Designing a minibinder against a Bacteroides phage integrase SAM-like domain-containing protein

Target sequence: MKHTFKINFYLKRSVIRKNGKMPVVMRIIINGERTDVHLPIDVCSSMWSAEFGRASGKTDEARQVNAFLEQVHATLFTYYRQSLVEGIIVTAKGLKQRFVRLGVQPQTLLSIFRKHNDDAYLMAKSEGISMSTYKKYDLAFRRIEQFIVKQGKTDIQLCHLDMCFINDYELFLRTDCNIGINMAAKMLENPV

Starting binder sequence: MKELEEKIKKFKESGSKEEFGKIIIEVATHLQLHPDESSFEYFDALIEFLDLWIEYKEKRAKQ

A model of the two together, with the target as the first chain:
Amino acid sequence: MKHTFKINFYLKRSVIRKNGKMPVVMRIIINGERTDVHLPIDVCSSMWSAEFGRASGKTDEARQVNAFLEQVHATLFTYYRQSLVEGIIVTAKGLKQRFVRLGVQPQTLLSIFRKHNDDAYLMAKSEGISMSTYKKYDLAFRRIEQFIVKQGKTDIQLCHLDMCFINDYELFLRTDCNIGINMAAKMLENPV
Amino acid sequence: MKELEEKIKKFKESGSKEEFGKIIIEVATHLQLHPDESSFEYFDALIEFLDLWIEYKEKRAKQ
Repeated sequence: MKHTFKINFYLKRSVIRKNGKMPVVMRIIINGERTDVHLPIDVCSSMWSAEFGRASGKTDEARQVNAFLEQVHATLFTYYRQSLVEGIIVTAKGLKQRFVRLGVQPQTLLSIFRKHNDDAYLMAKSEGISMSTYKKYDLAFRRIEQFIVKQGKTDIQLCHLDMCFINDYELFLRTDCNIGINMAAKMLENPV
Repeated sequence: MKELEEKIKKFKESGSKEEFGKIIIEVATHLQLHPDESSFEYFDALIEFLDLWIEYKEKRAKQ
């Protein structure tokens, strides 16, 4: 039997996000059977090469998109090869189902951070980490949550983290949280 | 995690905003692809990078 495995990436041009970006769709083709998976990543049309199924250019954003797509491709290929070794008949729908179940759902910053903090709290209660370590994570969560809410949002997708987000968060800390040049003096005055 | 620890050390030596940004994006990409893996190493690294970035920016601003 002929064994073919092929992955194509394309923009879903019928869907336009508020920021003007379009979601990337992955097409899995195995032995002529095809299925599509919506990926949790959005790309500007002007930055996308339909010929190569990748972001074009050498910007940090383009490199991030392509790094993500290469990791997705590698993950799918690993699942495919593992199934062949185990003697399992591989179908595109079966590979999609395994891929979706194992975690290419859209992940958001606050949801993952909350899961991390919940785990950290349990670790602190069992003395796996110090309570002061947990409090550091809790403070970071509350600061990031406040920032996102101030932007009028409830959360942010991990695939939307970029230098703009980092710069805006720094500005938020300096203005709304009073983190500035005299950080050491403020910490001594107000130890937490 | 050894690779991430080496990147943190490299950032401390260079202080590059671009290098910091690449590390944050790499961590976010890993968490997106592997949400069931232990997040302690990656979130602790993320928080440590955020603290280092803020401290670095404050020192550069005073120059």

All structures and effects described here are a model's predictions, plausible but never measured.

Given K17E/K22A/D44H/W53N in the starting binder, the model expects diminished binding. Originally, binder K17 and D44 hydrogen-bond to target N167 and Y137, and W53 rests against target I166. The mutant cannot be placed reliably, so the loss cannot be traced to any one substitution.

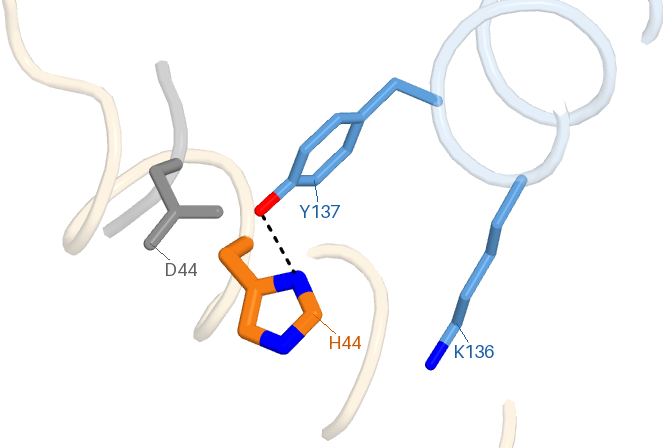
D44H beside target K136 and Y137, with the old side chain gray, the new one orange and target residues blue. Each close-up shows one of several predicted models, with close polar atoms joined by dashes; the text follows the consensus of the predictions, so the two can differ.

D36N/F40W/F43M/K57L is evaluated next, and the prediction is strongly favorable. The pose shifts. The larger W40 keeps target H116, D119, A120 and M123 and adds Y137, while M43 inherits the contacts with I112, F113 and H116. L57 trades a salt bridge to target E170 for nonpolar contact extending to L173 and I179. N36 makes no lasting contact. Burying more hydrophobic surface probably helps, and all four substitutions enter the current lead.

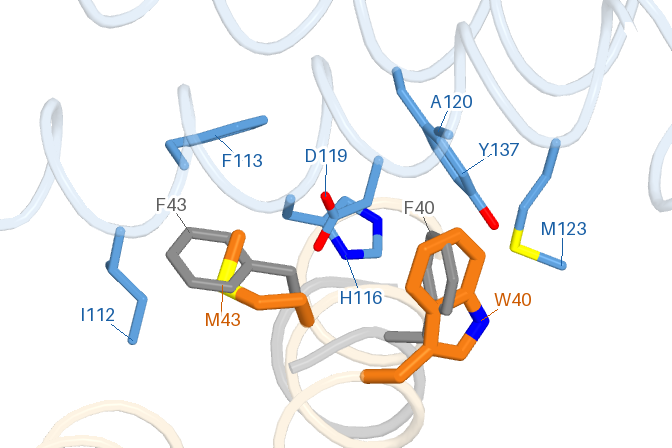
F40W and F43M with target I112, F113, H116, D119, A120, M123 and Y137.

For the I25N/L31W/Q32S/A61S mutant, predicted binding strength shrinks sharply. The short S32 loses glutamine's hydrogen bonds to the target backbone at Q105 and Q107, and N25 leaves target D162. W31 adds target L158 and S61 keeps its neighbors, but the pose moves, perhaps because the binder's second helix is less well anchored.

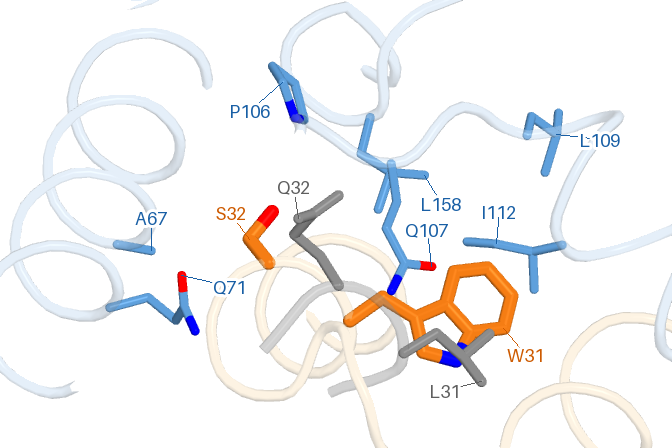
Q32S and L31W near target Q71, P106, Q107, I112 and L158.

L33K/L57A renders the binder less potent in the model. Position 33 only grazed the target, but shortening binder L57 forfeits target L173 and I179, leaving E170. That lost hydrophobic contact is the likelier cause.

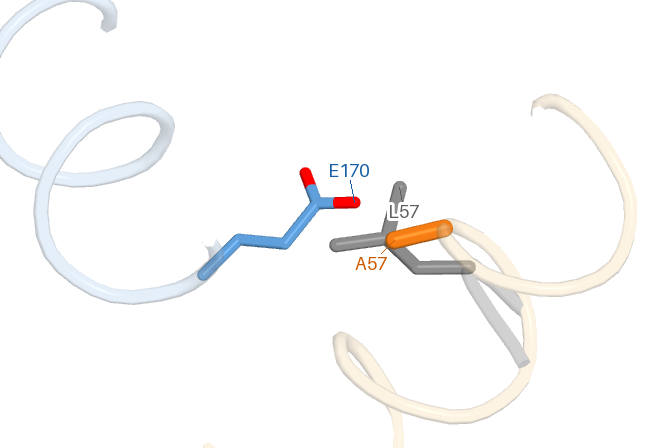
L57A at target E170, with the old binder overlaid on the new pose.

Judged against the current lead, the D51Y/W53Y mutant's predicted hold is much looser. Y51 still touches target K136, and Y53 gains a hydrogen bond to target E170. Removing an acid beside K136 may hurt, and the salt bridge from binder E48 to that lysine disappears, but the contacts hardly explain so large a drop.

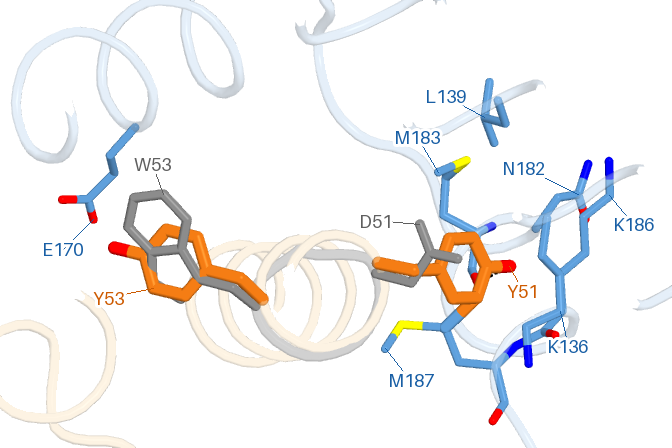
D51Y and W53Y near target K136, L139 and E170, with the old binder overlaid on the new pose.

Relative to the current lead, L33E/W53F makes the modelled interaction stronger. E33 forms a salt bridge with target R63. Where tryptophan met only target E170, F53 also reaches Y169 and L173, suggesting that a compact ring without polar atoms suits this site. Both substitutions are carried forward.

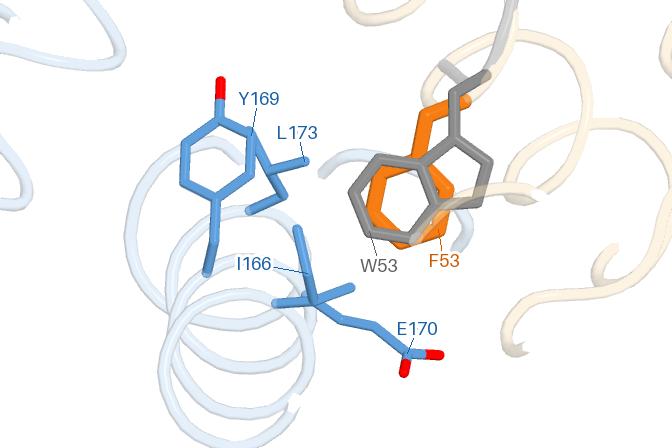
W53F among target I166, Y169, E170 and L173.

Given L46F/F49A, the model expects improved binding. Binder L46 only brushed target L109, whereas F46 sits against both L109 and F113, plausibly filling hydrophobic space. Position 49 has no stable target contact before or after. The gain comes despite losing the E33 salt bridge, and this mutant becomes the current lead.

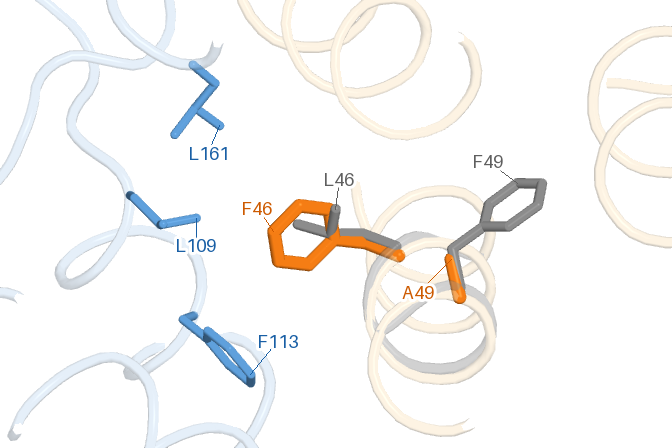
L46F and F49A with target L109, F113 and L161.

For F20H/D44S/I54V/E58K, the computed call is unfavorable. The more polar H20 leaves target I166, and S44 loses the hydrogen bond to target Y137. V54 no longer reaches target R143, and K58 only skims I179. Several small losses may be adding up.

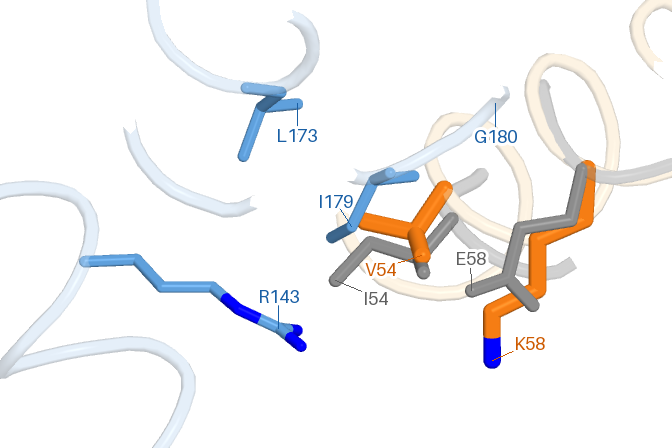
I54V and E58K near target R143, L173, I179 and G180.

For the F20R/Q32N/L50F/I54L mutant, predicted binding strength falls steeply. R20 abandons target I166, N32 exchanges C159 for a backbone hydrogen bond to Q71, and L54 moves from R143 and I179 to L139. F50 adds target L109 and Y169, yet the pose shifts. The ring may crowd the interface, and a charge probably suits I166 poorly.

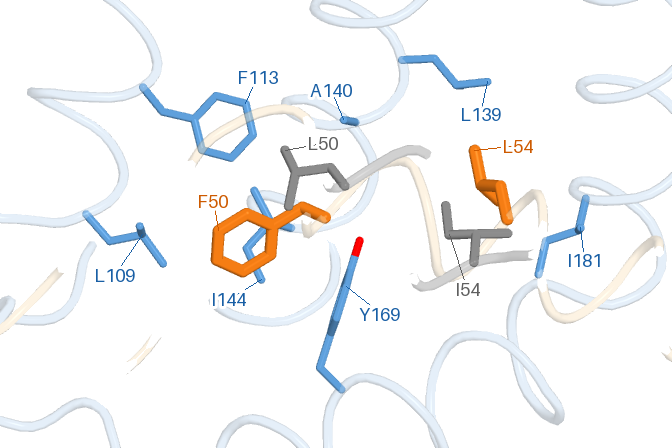
L50F and I54L with target L109, F113, L139, I144 and Y169.

I24V/L50A renders the binder less potent, by the model's estimate. V24 retains target L161 and I166, but A50 is too short to reach target F113 and I144 as leucine did. A gap in this hydrophobic patch is the probable cost.

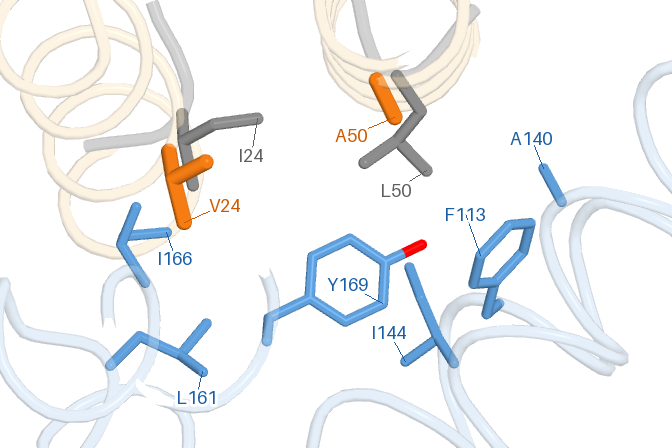
I24V and L50A with target F113, I144, L161 and I166.

Against the current lead, the S39R/I54P mutant's predicted hold is neither firmer nor looser. R39 lies more fully against target I112, and P54 swaps target R143 and I179 for L173. Proline usually strains a helix, so the tolerance is surprising, and it suggests that the contacts of I54 are replaceable. The current lead stays.

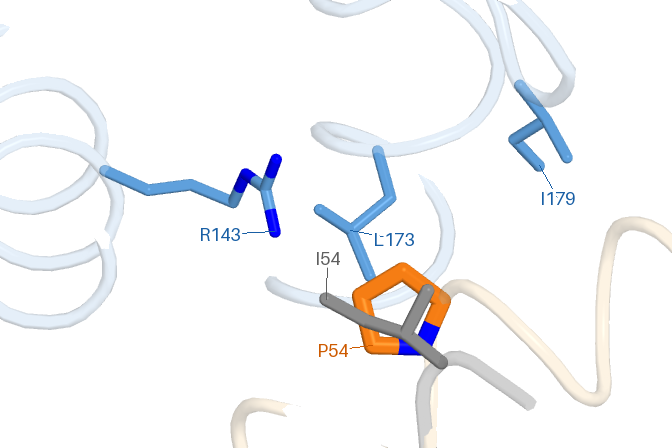
I54P near target R143, L173 and I179.

Relative to the current lead, I54K/L57I makes the predicted interaction weaker. I57 keeps target E170 and L173 and adds R174, but K54 brings a positive charge up to target R143. Repulsion is a reasonable explanation, and binder E58 and A61 also lose their contacts with the target loop at I179 to I181.

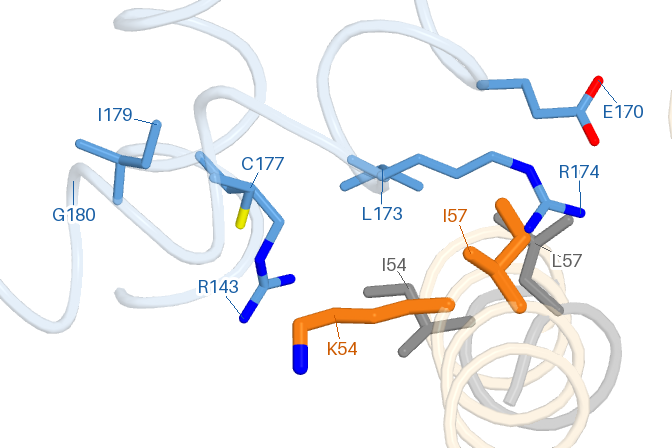
L57I and I54K with target R143, E170, L173, R174 and I179.

Given I24W/L31W, the model expects diminished binding. W31 preserves leucine's contacts, and W24 adds target I144 and Y169. However, binder L50 loses target F113 and I144, and binder F53 loses L173. The extra bulk seems to displace neighbors that were already well seated.

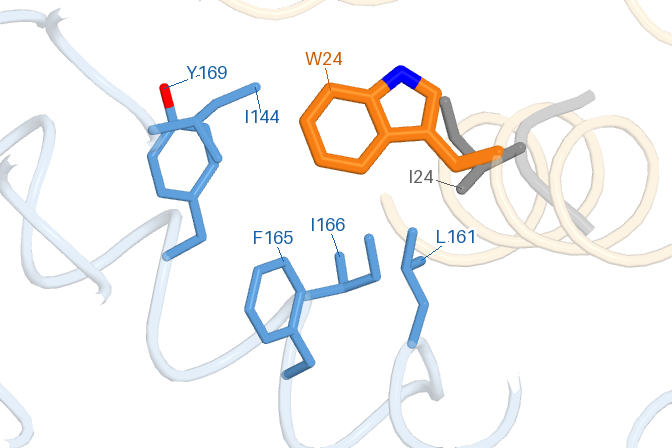
I24W among target I144, L161, F165, I166 and Y169.

For A28G/S39R, the computed call is neutral. Without its methyl group, G28 has only faint contact with target L158 and L161, and R39 now approaches the like charge of target K115. Neither appears to matter much, and neither is kept.

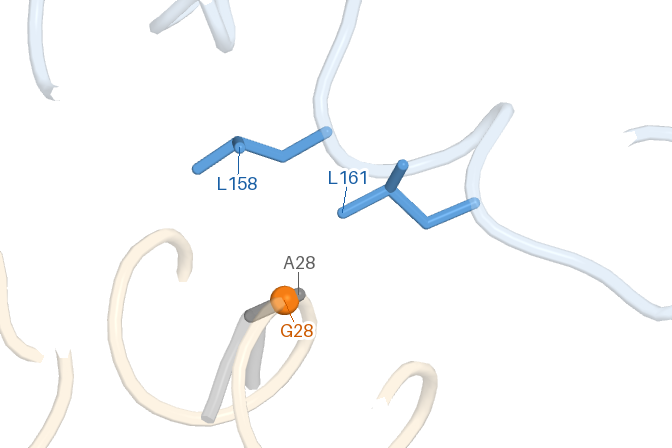
A28G facing target L158 and L161.

For the F20M/F46M mutant, predicted binding strength persists at about the same level. M20 stays on target I166, and M46 keeps target F113 while giving up L109. Flexible, nonpolar methionine seems an adequate stand-in for both rings, though the current lead is unchanged.

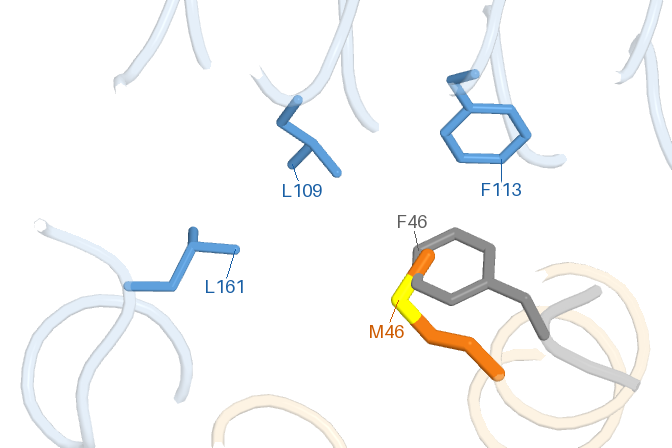
F46M beside target L109, F113 and L161.

F20I/L31R renders the binder far less potent in the model. The branched I20 fails to hold target I166. R31 loses both the backbone hydrogen bond to target Q107 and the contacts with I112 and L158, merely grazing E70. Binder I24 and A28 also lose contacts, suggesting that a charge at this nonpolar site helps unseat the second helix.

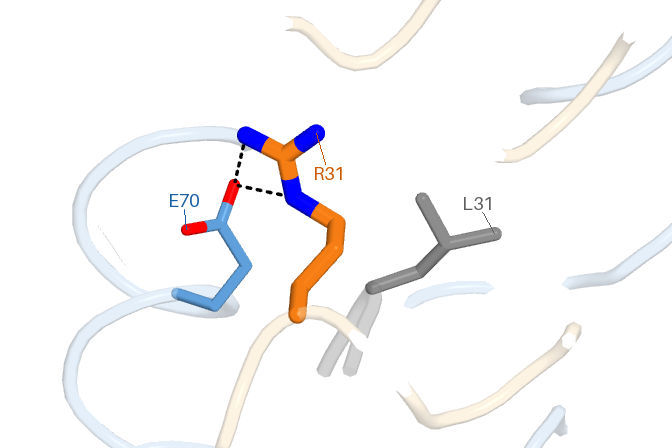
L31R near target E70, with the old binder overlaid on the new pose.

The best design overall carries D36N/F40W/F43M/K57L, L33E/W53F and L46F/F49A. It has a confidently modelled interface and is predicted to bind far better than the starting binder.

Final sequence: MKELEEKIKKFKESGSKEEFGKIIIEVATHLQEHPNESSWEYMDAFIEALDLFIEYLEKRAKQ

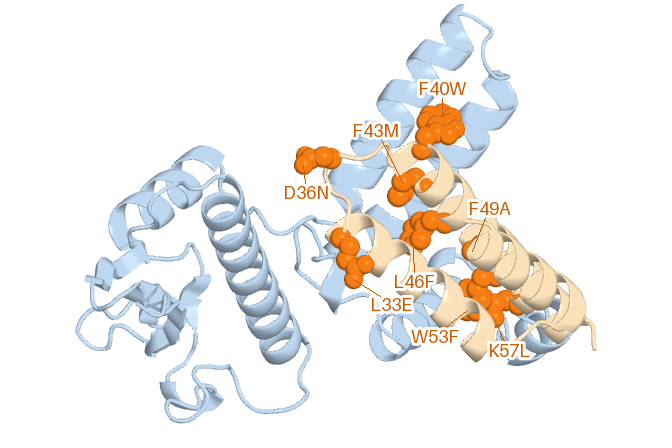
The final complex, with the target pale blue, the binder pale orange and side chains that differ from the start as orange spheres.

The predictions favor a largely hydrophobic face across the binder's second and third helices, although no substitution was tested alone. On the third helix, they favor W40 against target H116 to M123 and Y137, methionine at 43 and phenylalanine or methionine at 46 around target F113, and leucine at 50 by I144. F53 and L57 cover target L173. On the second helix, they favor phenylalanine or methionine at 20 against target I166, isoleucine at 24 by L161, and leucine at 31 between I112 and L158. Polar support comes from binder K17, which pairs with target N167 and E170, and binder D44, which bonds to Y137.

The predictions argue against charged side chains at binder positions 20 and 31, lysine at 54 beside target R143, and alanine at 50 or 57. They also discourage large rings at 24 and 50, where touching more of the target comes with weaker modelled binding.